# A nanobody at the surface of citrate lyase acyl carrier protein

The starting design is a 117-residue nanobody that sits against a largely helical face of bacterial citrate lyase acyl carrier protein. Nothing here is measured: the structures and all effects on binding are computed predictions.

Target sequence: MEERRITKIAKAGSVESNDILIMMSPGEGSLEVEIESVVYKQFGDSIRKVILDTLAEEGIKDAKVIAKDKGALDFTIRARVKTCIKRGIENEL

Starting nanobody: EVQLVESGGGLVQPGRSLTLSCAASGSSLRNNQMGWYRQAPGKQRELVAAIVSEDTVYADSVKGRFTISRDNAKNSIYLQMNSLRPEDTALYYCARHEGRRGGDPYWGQGTQVTVSS

Residues are numbered sequentially along each chain, without an antibody numbering scheme. Binder residues Q33, L47, A50, V52 and H97 gather around the target's F75. The binder's CDR2 loop lies beside a basic patch formed by target R78, R80 and K82, while CDR3 reaches target N18 and the stretch from G71 to D74. Each step modifies the parent, meaning the best design so far.

## CDR2 and the target's basic helix

Step 1 makes V52->L, E98->Q and G99->L. In the parent, V52 rests against target F75 and T76, E98 hydrogen-bonds through its backbone to target N18, and G99 grazes that same residue. The variant scores below the parent. It cannot be placed reliably on the target, so contacts offer no explanation, though either leucine may be too bulky.

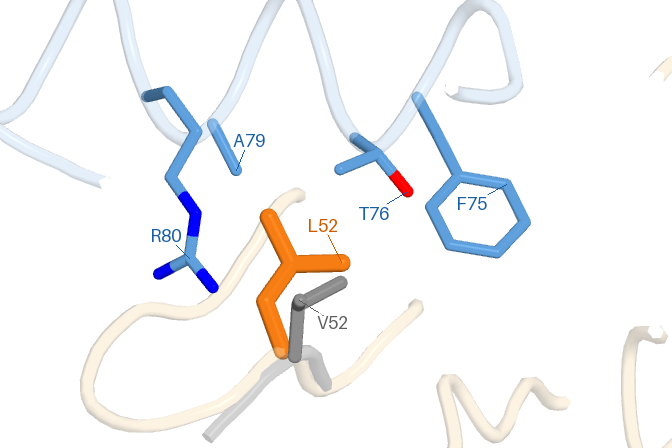
V52->L overlaid on the parent's pose near target F75 and T76, with the old side chain gray, the new one orange and target residues blue. In every panel, a dashed line is a polar contact in that particular model; only those that persist from model to model count as bonds in the text.

Step 2 combines V52->G, S53->F and R100->Q. Next to V52 and its contact with target F75, S53 hydrogen-bonds to target R80; R100 touches target G71 and makes a backbone bond to target N18. The result is a predicted loss, and no dependable pose emerges. Glycine removes nonpolar surface and phenylalanine lacks serine's hydroxyl, either of which could matter.

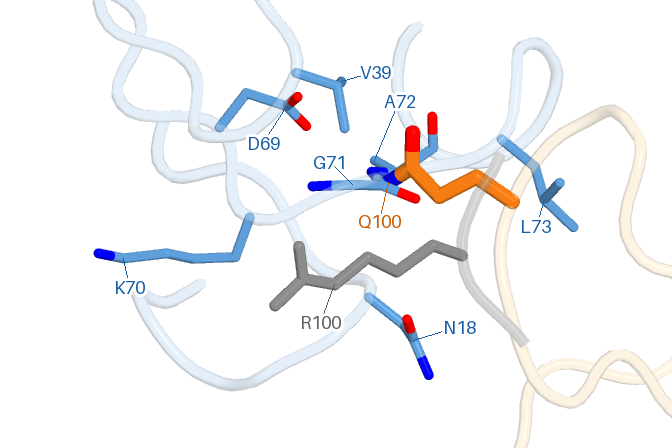
R100->Q overlaid on the parent's pose, near target N18, V39 and G71.

Step 3 introduces S53->D and V57->D. The serine bonds to target R80, and the valine lies against target R78 and A79. This pair gives a predicted gain and becomes the parent. D53 now forms a salt bridge with target R80, while D57 bridges to target R78 and K82 and touches F75. Matching a basic patch with carboxylates probably explains the gain, although neither substitution is tested alone.

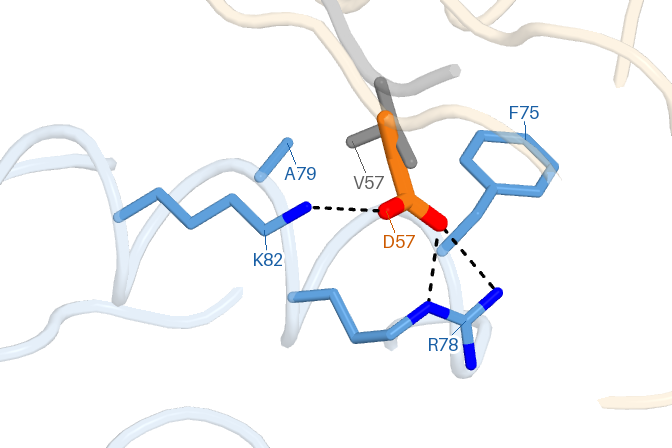
V57->D beside target F75, R78, A79 and K82.

## Around target F75 and the adjoining loop

Step 4 makes A50->L, V52->I and R101->Q. A50 and V52 both contact target F75. R101 hydrogen-bonds to the backbone of target G71 and A72 and pairs with target D74. The design scores below its parent. L50 and I52 still reach the target's ring, but the pose shifts, Q101 lies against target V38 and V39, and binder D55 loses its salt bridge to target R80. Added bulk and the missing arginine may both contribute.

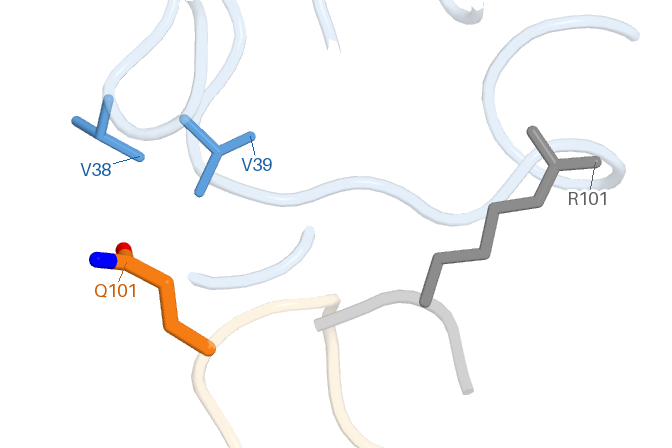
R101->Q near target V38 and V39, with the parent overlaid on the new pose.

Step 5 pairs V52->N with E98->T. The valine contacts target F75, T76 and R80, whereas E98 only skims target N18. A large predicted loss follows, with no settled placement for the binder. A polar amide may be a poor replacement for valine beside an aromatic ring, though the threonine could share responsibility.

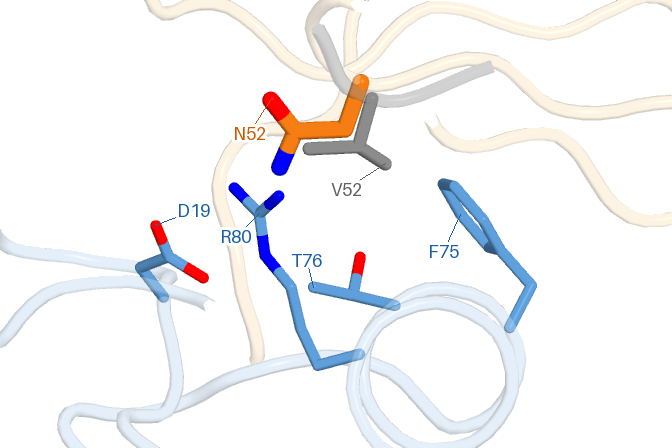
V52->N among target D19, F75, T76 and R80.

In step 6 the substitutions are V52->W, H97->F and R101->V. V52 and H97 both meet target F75, H97 also meets target L73, and R101 holds target G71, A72 and D74. The variant falls far below the parent. Its pose is uncertain; plausibly tryptophan crowds the interface, while valine cannot supply arginine's reach or charge.

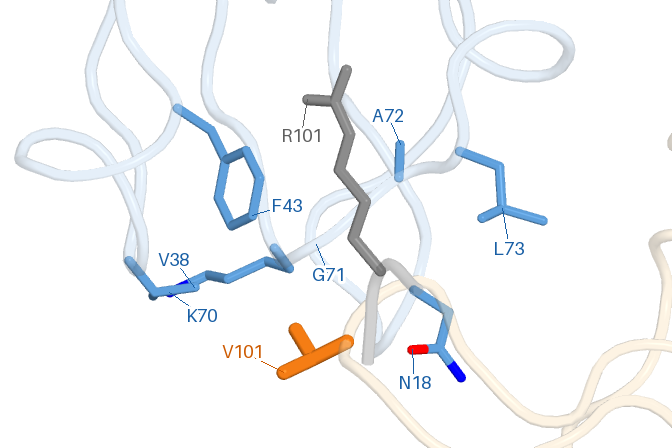
R101->V overlaid on the parent's pose, near target F43, G71 and A72.

Step 7 tries Q33->Y and E98->Q. Q33 lies against target F75 and T76 and hydrogen-bonds to T76 and the backbone of target N18, which E98 just brushes. The prediction is a loss. Y33 contacts target L73 and F75 without glutamine's hydrogen bonds, the pose shifts, and binder H97 leaves target F75. The new ring probably fails to repay the interactions it displaces.

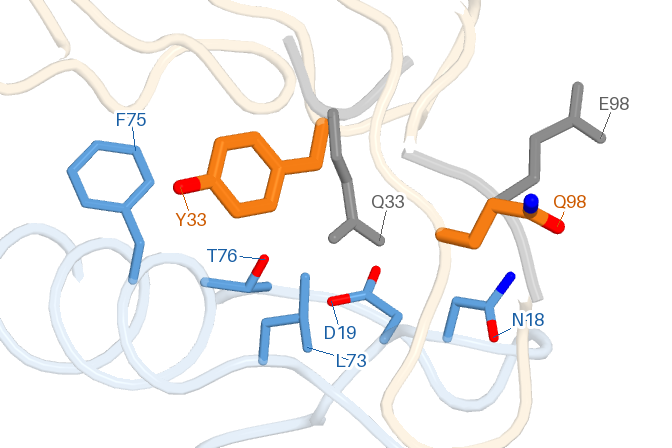
Q33->Y and E98->Q with target N18, L73, F75 and T76.

## The charged flanks of the interface

Step 8 makes D55->G and R100->Y. D55 forms a salt bridge with target R80, hydrogen-bonds to target T83 and touches A79; R100 has only glancing contact with target N18, V39 and G71. This scores below the parent. G55 hardly reaches the helix. Y100 gains a backbone bond to target N18 and binder E54 pairs with target R87, but these apparently do not make up for the aspartate.

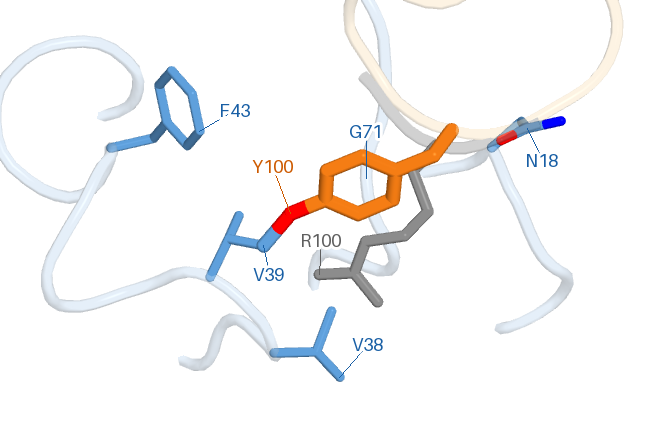
R100->Y near target N18, V38, V39 and F43.

Step 9 brings D57->E and R101->Y. D57 pairs with target R78 and K82, and R101 with target D74. The outcome is a predicted loss. The binder's new E57 keeps both salt bridges, whereas Y101 rests on target V39 without the bonds to G71, A72 and D74. That makes the arginine's removal the likelier cause.

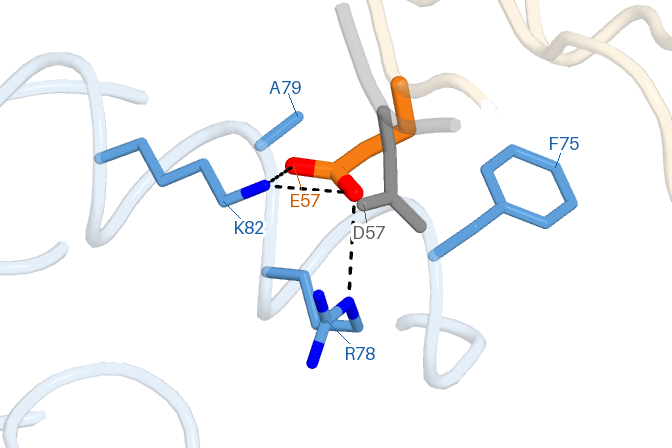
D57->E beside target F75, R78, A79 and K82.

Step 10 combines V52->Q, D57->W and E98->Y. V52 and D57 both touch target F75, D57 also bridges to target R78 and K82, and E98 lies at the edge of target N18. The predicted loss is large. Without a trustworthy pose the cause is unclear, but the substitutions remove a well-paired charge and put a longer, polar chain in valine's place.

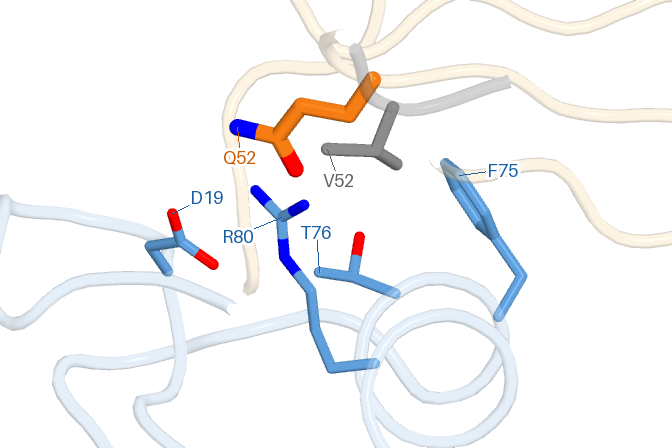
V52->Q among target D19, F75, T76 and R80.

## CDR1, CDR3 and their surroundings

Step 11 makes N32->S and P105->A, at positions with no lasting contact with the target. It scores above the parent, and both substitutions carry forward. Neither new residue engages the target steadily either. Elsewhere, binder R100 settles against target V38 and V39, and binder D57 loses contact with target F75. The contacts do not clearly explain the gain; a change in loop shape or flexibility is one possibility.

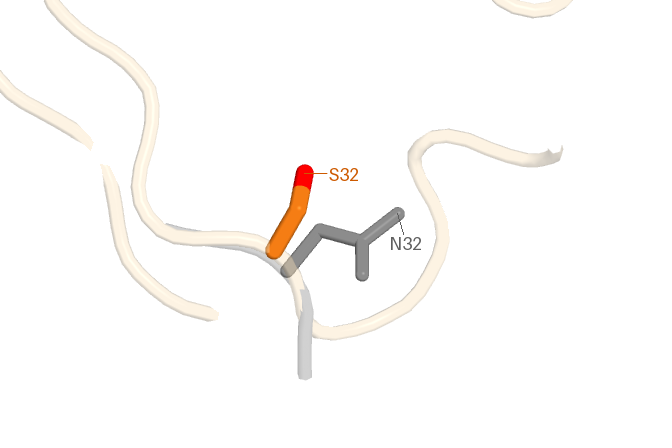
N32->S, with no target residue near enough to be drawn.

Step 12 introduces M34->N, D53->Q and R101->L. M34 grazes target F75, D53 pairs with target R80, and R101 touches target F43 while bonding to G71, A72 and D74. Together they bring a predicted loss. N34 remains marginal, Q53 offers target R80 a hydrogen bond in place of a salt bridge, and L101 contacts target V39. Giving up charge pairing on both flanks is the likely cost.

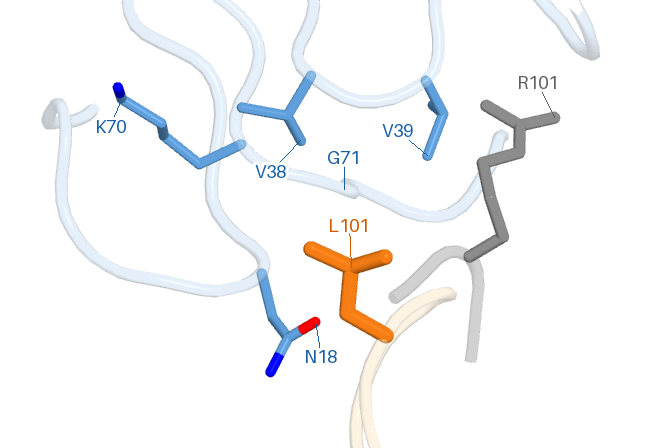
R101->L near target V38, V39 and G71, with the parent overlaid on the new pose.

Step 13 makes D55->S, R100->W and R101->Y. D55 bonds to target R80 and T83, R100 meets target N18, V38 and V39, and R101 holds the target loop and D74. The variant scores far below the parent and has no well-defined binding position. Neither serine nor tyrosine can preserve the old salt bridges, which may account for the drop.

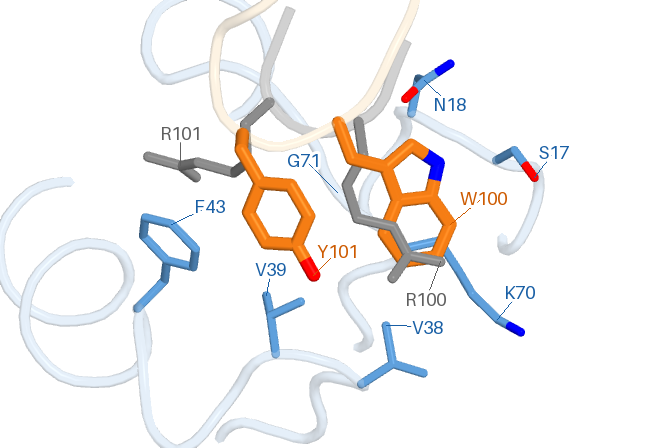
R101->Y and R100->W near target N18, V38, V39, F43 and G71.

Step 14 pairs T56->Y with R101->S. T56 only brushes target A79 and K82, while R101 bonds to target G71, A72 and D74. A large loss is predicted, and the pose is unresolved. Serine is probably too short to stand in for arginine and lacks its charge, although the added tyrosine could also interfere.

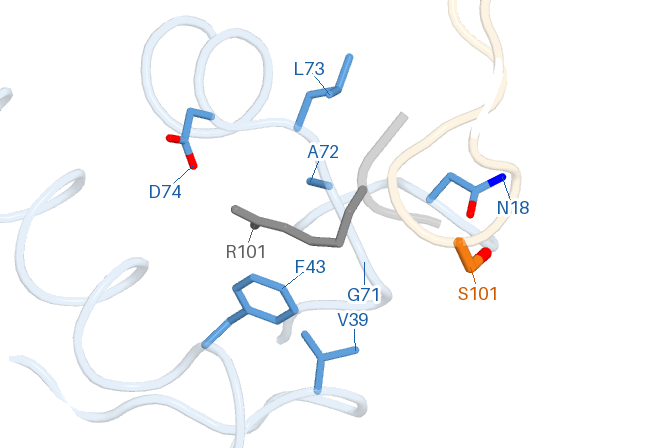
R101->S overlaid on the parent's pose, near target F43, G71, A72 and D74.

Step 15 combines H97->F, R100->P and G103->A. H97 lies against target L73 and F75, R100 contacts target N18, V38 and V39, and G103 has no steady partner. The design scores above the parent and replaces it. F97 keeps histidine's partners, P100 only skims target N18 and G71, and A103 stays unengaged. Binder Q33 gains contact with target L73 and a hydrogen bond to its backbone, though binder D53 now sits near the like-charged target D19.

Phenylalanine may suit this nonpolar patch better, and proline and alanine may stiffen CDR3, but their effects cannot be separated. H97->F also appears in step 6, which shows how little a combined result says about any one member.

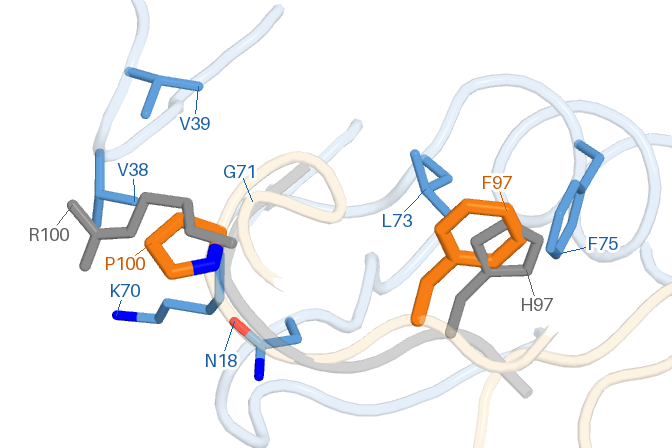
R100->P and H97->F with target N18, G71, L73 and F75.

Step 16 makes Q33->Y and D57->F. Q33 hydrogen-bonds to target L73 and T76, and D57 bridges to target R78 and K82. The result lands far below the parent. No reliable complex is predicted, but exchanging these matched polar groups for bulky rings is a plausible cause.

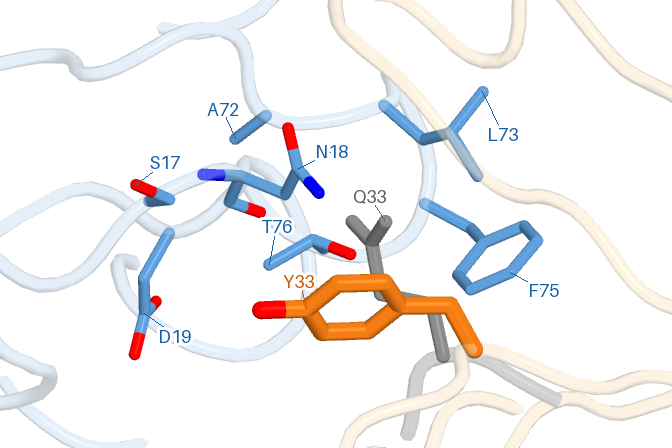
Q33->Y near target N18, L73, F75 and T76.

## What this surface asks of a binder

The best design comes from step 15 and scores far above the start. It carries N32->S, S53->D, V57->D, H97->F, R100->P, G103->A and P105->A, and its interface is predicted with moderate confidence.

Final nanobody: EVQLVESGGGLVQPGRSLTLSCAASGSSLRNSQMGWYRQAPGKQRELVAAIVDEDTDYADSVKGRFTISRDNAKNSIYLQMNSLRPEDTALYYCARFEGPRGADAYWGQGTQVTVSS

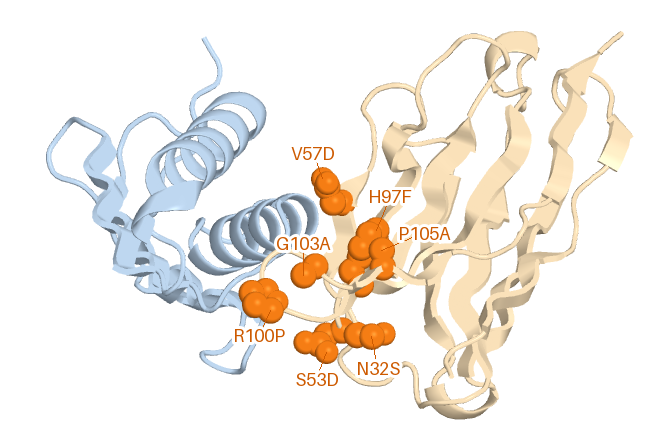
The final complex, with the target pale blue, the binder pale orange and side chains that differ from the start as orange spheres.

The predictions favor a compact nonpolar cradle for target F75, built from binder L47, A50, V52 and F97, with Q33 adding hydrogen bonds alongside. On one flank, they favor acidic side chains at binder positions 53, 55 and 57, facing target R78, R80 and K82. On the other, they favor arginine at binder position 101, pairing with target D74 and bonding to the neighboring loop. Position 100 can do without its arginine, at least as proline alongside F97 and A103.

The predictions argue against removing those paired charges, putting tyrosine at binder position 33, or changing the size or polarity of binder V52. Every variant that replaces V52 or R101 scores below its parent, although each carries other substitutions, so these are consistent patterns rather than isolated effects.